Student: The target is a glyoxalase/bleomycin resistance/dioxygenase family protein from Cytophagales.

Its sequence: MSRVHIMLNVENLEGARTFYQNLLGTAPTKVKPDYIQWKLDNPSLNLSMKSNPAHPYGVDHVGLEAAHEEELAMLSSRVEPTPSACCEGGETVCCYAKSDKVWSTDPTGLKWEIFFTHGDHPTYSDQPEKERATADEVHV

The starting 68-residue minibinder: MSEGMSESERQREQENQALLLAALIIQAAQARRMSPEAKEAFKEWLRQNYKSEEQYQRALRAFEEAAQ

A model of the two together, with the target as the first chain:
Amino acid sequence: MSRVHIMLNVENLEGARTFYQNLLGTAPTKVKPDYIQWKLDNPSLNLSMKSNPAHPYGVDHVGLEAAHEEELAMLSSRVEPTPSACCEGGETVCCYAKSDKVWSTDPTGLKWEIFFTHGDHPTYSDQPEKERATADEVHV
Amino acid sequence: MSEGMSESERQREQENQALLLAALIIQAAQARRMSPEAKEAFKEWLRQNYKSEEQYQRALRAFEEAAQ
Repeated sequence: MSRVHIMLNVENLEGARTFYQNLLGTAPTKVKPDYIQWKLDNPSLNLSMKSNPAHPYGVDHVGLEAAHEEELAMLSSRVEPTPSACCEGGETVCCYAKSDKVWSTDPTGLKWEIFFTHGDHPTYSDQPEKERATADEVHV
Repeated sequence: MSEGMSESERQREQENQALLLAALIIQAAQARRMSPEAKEAFKEWLRQNYKSEEQYQRALRAFEEAAQ
């Protein structure tokens, strides 16, 4: 069963952490200076947040995190890849995680990330120069 | 909880709870920018979708805090 994913861009990371820790009733599962995540099984939720003042605060994108690669293929077949997707090809590193993903955009402009997470990664991203242009668009 | 629920009913309930929480998070993240009409519509939606008054009041307080 896939996990619902929400990426937030927040003005105050520590204030957002306090709010969502209270709302969710548990501490984050991943805490970095620039990134916080709750990856929960019950409810099945992947809530992630960052603080990038170059972009509007609020919901940056939503997604479905597949439980395995076969589910990724099935979910990905339901959508058209979007022109706004910056890291559509292959396996990428973003948000301290290595994943395979497809991006799609709904009719209102909301970005959808359909992805499978292979594991954690020690850095936020693995592509410094391309990442500066794509890190603003690539999220897990 | 419901000891008589089938496994498929239990799974459906868990999925409903995750979607309900996701909706709350999405609306809370934009609450300061919502019109008064949109805020009131969402508060009514919370009342209709949370089964207990306690759960509704917790969700309502979280949304109102986000809107400040």

Where is the site?

Tutor: It spans a target helix bearing Phe19, Tyr20 and Leu23, strands bearing Ile6, Leu8 and Leu45, and nearby loops. The binder's first and third helices face it. All structures and binding outcomes here are computed, not measured.

Student: Binder Ala28, in the first helix, rests against target Phe19. Does the A28I mutant bind less well than the start?

Tutor: No, it is predicted to bind far better. Ile28 still meets Phe19, and its larger hydrophobic side chain probably fills the space more fully. This becomes the working design.

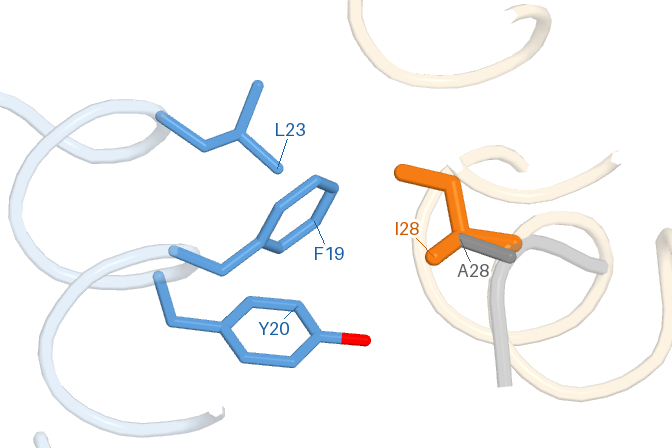
A28I beside target Phe19, Tyr20 and Leu23, with the old side chain gray, the new one orange and target residues blue. Throughout, dashed lines are the polar contacts of just the one model drawn; the discussion ignores those that don't recur across predictions.

Student: Binder Ala18 grazes target Pro43 and Ser44. Is binding diminished in A18Q?

Tutor: No, predicted binding is about the same. Gln18 hydrogen-bonds to the backbone of target Ser2 and Ser44 and meets Val4, but shedding water may offset that gain. The working design stays.

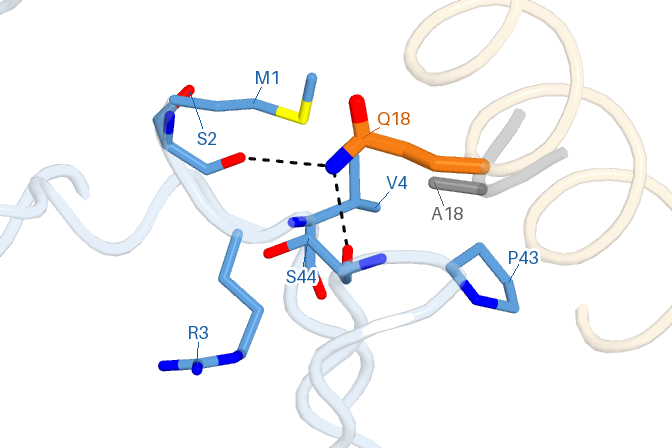
A18Q near target Ser2, Val4 and Ser44.

Student: Binder Gln14 brushes target Asn42 and Pro43, and Ala22 brushes Val4, Ile6 and Leu45. Tell me whether Q14R+A22T affects binding.

Tutor: It seems to: modelled binding weakens. Thr22 presses on Val4 and Ile6 while binder Ile26 loses Ile6, suggesting crowding. Arg14 only skims Asn42, but could contribute.

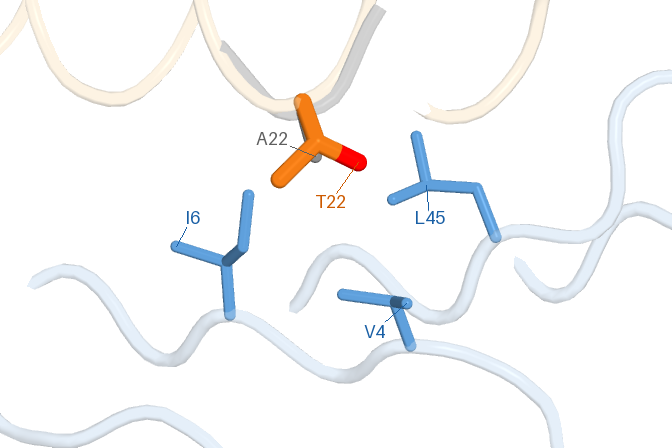
A22T with target Val4, Ile6 and Leu45.

Student: Binder Ile28 meets target Phe19, while Ala29 lightly touches Leu8, Gly58 and Val59. Does I28L+A29M bind less well than the working design?

Tutor: Yes, far less well in the prediction. Leu28 keeps Phe19 and Met29 settles against its neighbors, yet binder Ile26 trades target Ile6 for Val59. Extra bulk or altered branching may shift the helix.

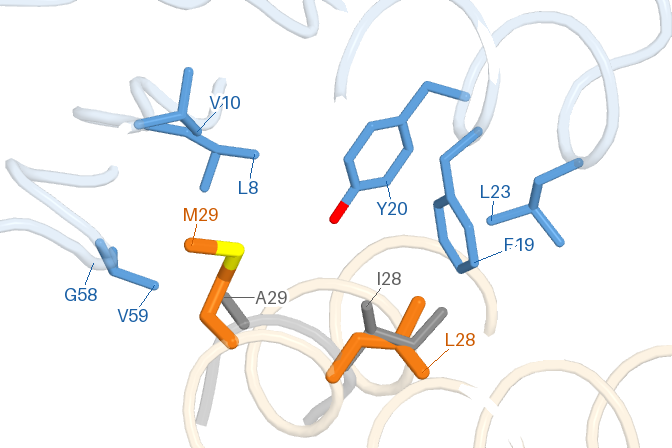
I28L+A29M among target Leu8, Phe19, Gly58 and Val59.

Student: Binder Ala18 lies near target Pro43 and Ser44, and Leu21 sits against Leu24 and Leu45. Is binding diminished in A18R+L21I?

Tutor: Yes, predicted binding is greatly diminished. No reliable placement emerges, so contacts cannot explain why.

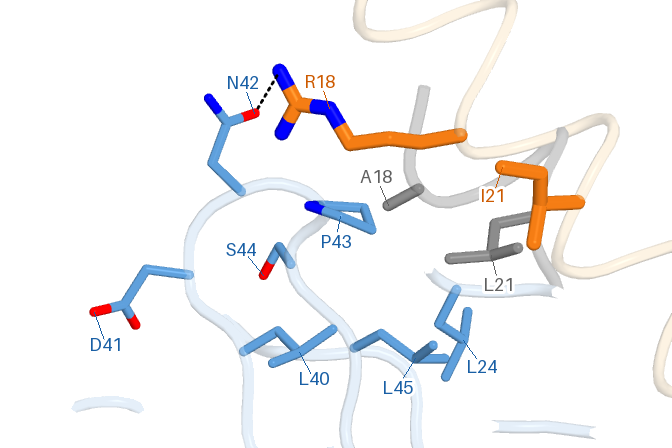
A18R+L21I with target Leu24, Pro43, Ser44 and Leu45.

Student: Binder Gln17 grazes target Pro43, and Met34, in a binder loop, has no lasting contact. Does Q17E+M34N affect binding?

Tutor: It seems to: computed binding weakens. Glu17 and Asn34 remain peripheral, and binder Arg33 even gains a hydrogen bond to target Tyr57's backbone. The contacts don't explain the loss.

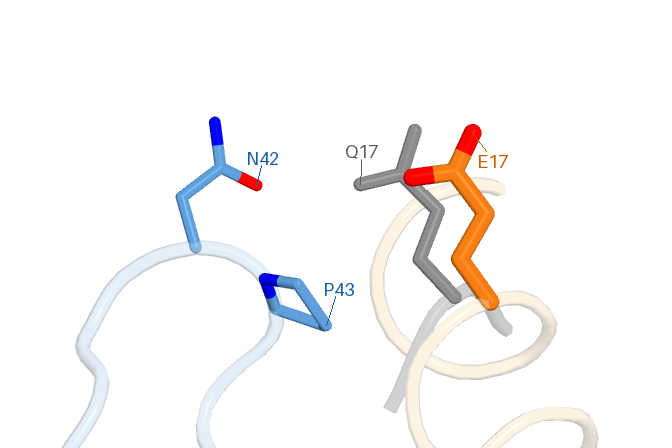
Q17E near target Asn42 and Pro43.

Student: Binder Gln14 skims target Asn42 and Pro43, while Arg58, in the third helix, hydrogen-bonds to target Asn22's backbone. Does Q14M+R58A bind less well?

Tutor: Yes, it is expected to bind far less well. Met14 lies against Asn42, but Ala58 loses hold of the target, and binder Leu24 leaves target Leu23. The missing hydrogen bond is a plausible cause, though neither change is isolated.

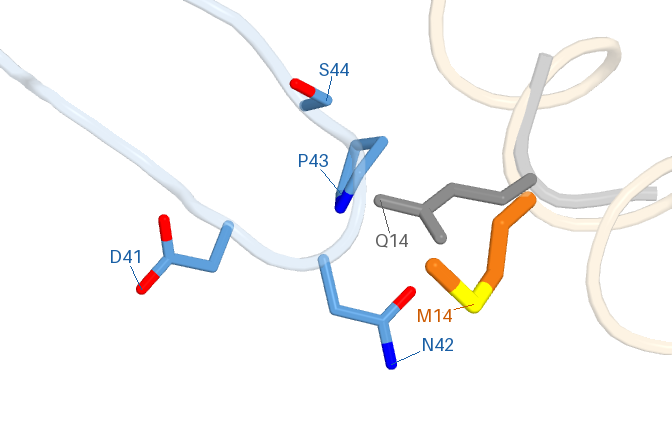
Q14M beside target Asn42 and Pro43.

Student: Binder Ala18 scarcely reaches target Pro43 and Ser44, and Ala22 scarcely reaches Val4, Ile6 and Leu45. Is binding diminished in A18L+A22F?

Tutor: Yes, predicted binding falls sharply, with no dependable bound arrangement. Perhaps these larger side chains lack room. The working design still carries only A28I.

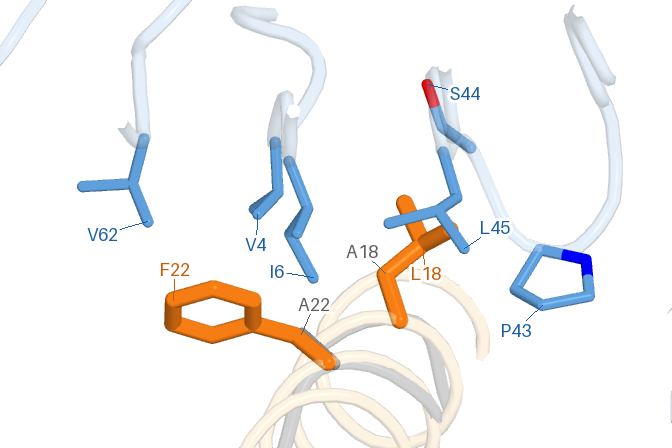
A18L+A22F laid onto the working design's pose, near target Val4, Ile6, Pro43 and Ser44.

Student: Again Ala18 brushes target Pro43 and Ser44, and binder Ala62, in the third helix, touches Phe19. Tell me whether A18Q+A62F affects binding.

Tutor: It seems to: predicted binding improves. Gln18 bonds to the Ser2 and Ser44 backbones, Phe62 covers target Phe19, Asn22 and Leu23, and binder Arg58 adds a hydrogen bond to Leu23's backbone. Since A18Q alone is neutral, the aromatic ring probably drives the gain, perhaps with Gln18's help. Both join the working design.

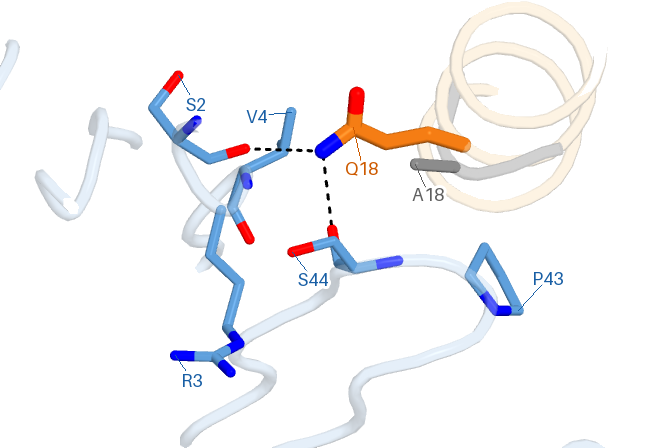
A18Q among target Ser2, Val4, Pro43 and Ser44.

Student: Binder Ile25 nestles against target Ile6, Tyr20 and Leu47. Does I25V bind less well than this working design?

Tutor: Yes, less well in the model. Val25 keeps the same partners but, one carbon smaller, probably fills this hydrophobic hollow less snugly.

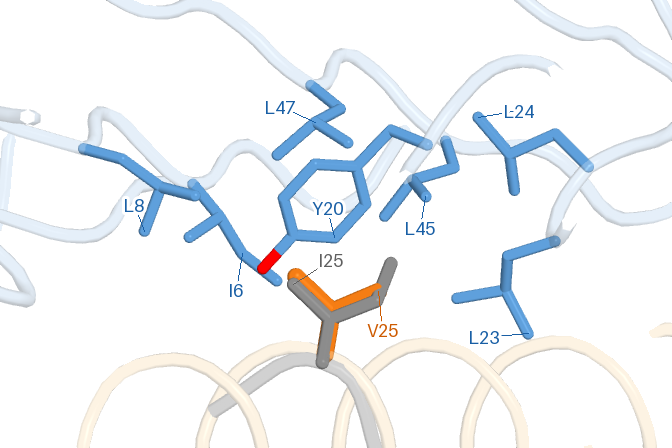
I25V with target Ile6, Tyr20 and Leu47.

Student: Binder Glu65 and Ala66 both lean on target Phe19. Is binding diminished in E65I+A66I?

Tutor: Yes, computed binding drops steeply, and the binder's position is uncertain. Adjacent branched side chains might crowd Phe19 or unsettle the third helix.

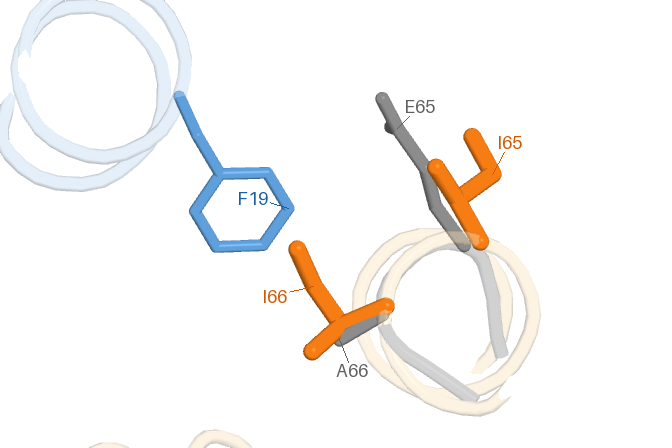
E65I+A66I laid onto the working design's pose, beside target Phe19.

Student: Binder Phe62 covers target Phe19, Asn22 and Leu23, and Glu65 meets Phe19. Does F62G+E65L affect binding?

Tutor: It seems to: predicted binding weakens greatly. Gly62 and Leu65 hardly reach Phe19, and binder Arg58 loses its backbone hydrogen bonds. Removing the ring likely leaves a gap, and glycine can loosen a helix, though Leu65 may share the blame.

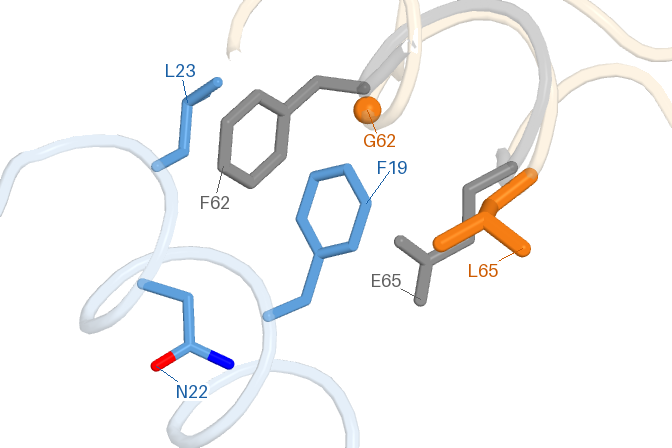
F62G+E65L with target Phe19, Asn22 and Leu23.

Student: Binder Glu15 rests on target Met1, and Arg33 grazes Tyr57 and Gly58. Does E15V+R33P bind less well?

Tutor: Yes, far less well by prediction, with no trustworthy placement. Proline may disrupt the first helix, and valine also suits helices less than glutamate does.

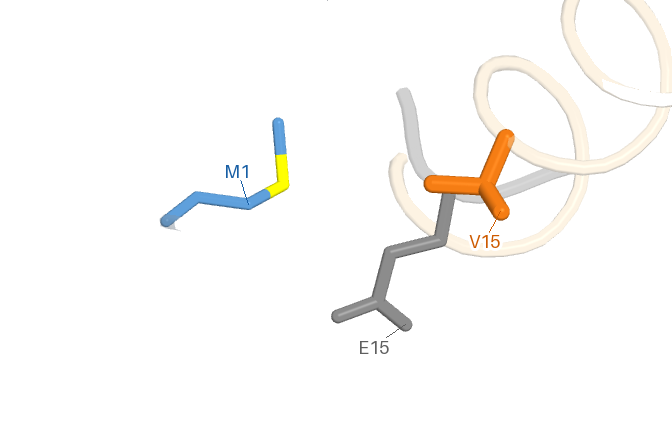
E15V laid onto the working design's pose, near target Met1.

Student: Binder Gln14 now brushes target Met1, while Phe62 spans Phe19, Asn22 and Leu23. Is binding diminished in Q14R+F62H?

Tutor: Yes, modelled binding is diminished. Arg14 skims target Asn42, and His62 keeps Asn22 and Leu23 but loses Phe19. A smaller, polar ring may suit this patch less, although the other mutant containing Q14R also declines.

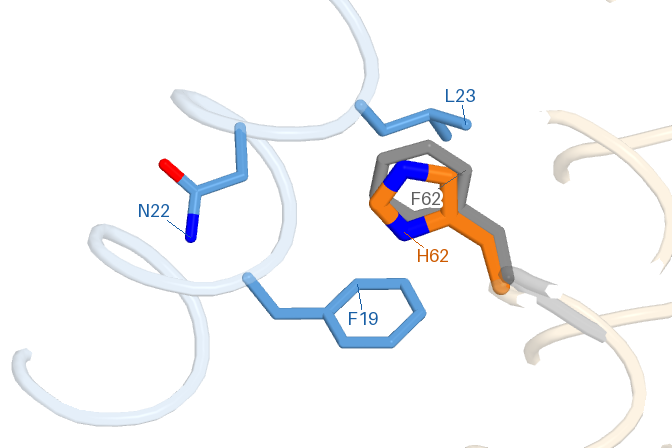
F62H beside target Phe19, Asn22 and Leu23.

Student: Binder Asn16 has no persistent contact, and Arg33 just reaches target Tyr57 and Gly58. Tell me whether N16R+R33K affects binding.

Tutor: It seems to: predicted binding improves. Lys33 hydrogen-bonds to Tyr57's backbone, binder Ala29 settles on target Leu8, and Arg16 stays off the interface. Lysine may fit that loop better, or Arg16 may steady the helix. Both are carried forward.

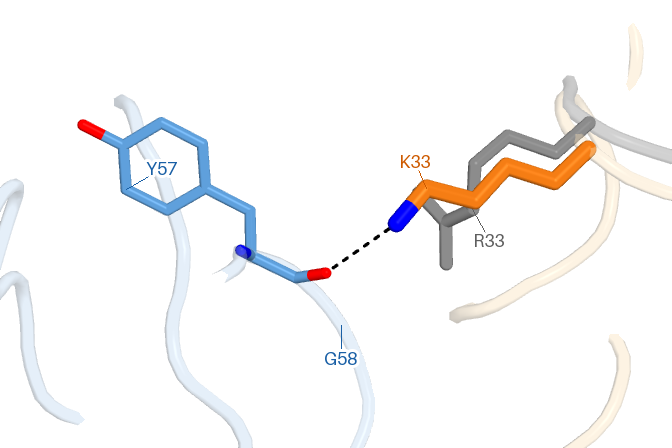
R33K with target Tyr57 and Gly58.

Student: Binder Ile28 contacts target Phe19 and Tyr20, and Arg58 bonds to the backbone of Asn22 and Leu23. Does I28V+R58L bind less well?

Tutor: Yes, it is predicted to bind far less well. Val28 keeps its partners, but Leu58 disengages. Leucine's side chain cannot hydrogen-bond, which probably matters, though the smaller valine may also cost something.

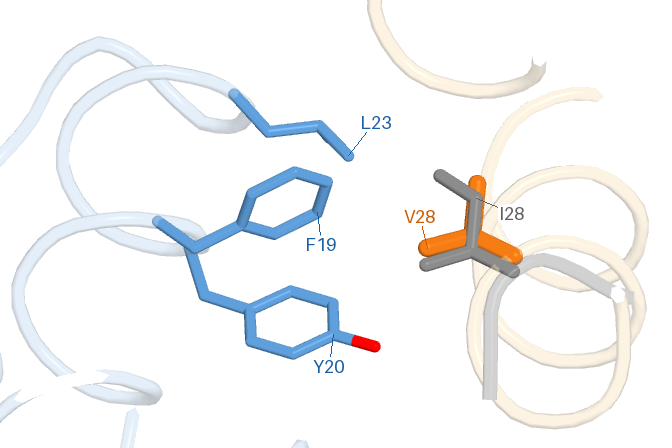
I28V near target Phe19, Tyr20 and Leu23.

Student: Which design is best overall?

Tutor: N16R+A18Q+A28I+R33K+A62F, predicted to bind far better than the start.

Its sequence: MSEGMSESERQREQERQQLLLAALIIQIAQARKMSPEAKEAFKEWLRQNYKSEEQYQRALRFFEEAAQ

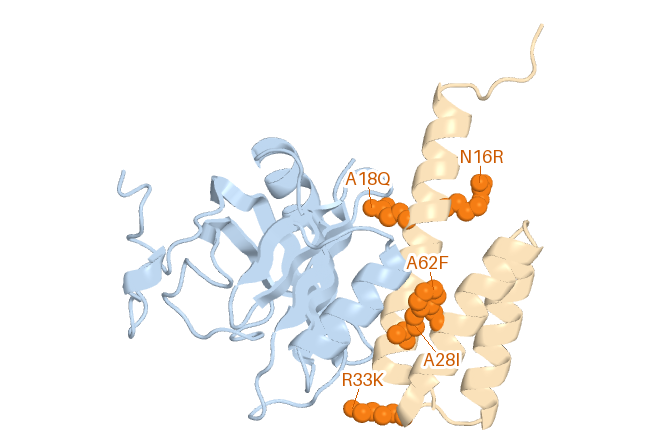
The final complex, with the target pale blue, the binder pale orange and side chains that differ from the start as orange spheres.

Student: What does this target want from a binder?

Tutor: The predictions favor a closely fitted hydrophobic center. Binder Leu21, Ile25, Ile26 and Ala29 reach the target's strands, while Ile28, Phe62 and Glu65 gather around target Phe19. The clearest preferences are isoleucine over alanine at 28 and over valine at 25, followed by a large nonpolar ring at 62.

At the edges, they favor long polar side chains that hydrogen-bond to the target's backbone: Arg58 especially, probably Lys33, and Gln18, which adds little alone.

They argue against shrinking the central side chains or replacing Arg58. Extra bulk at binder positions 22, 29 and 66, nonpolar replacements at 65 and proline at 33 also look unfavorable, though that evidence comes only from paired changes.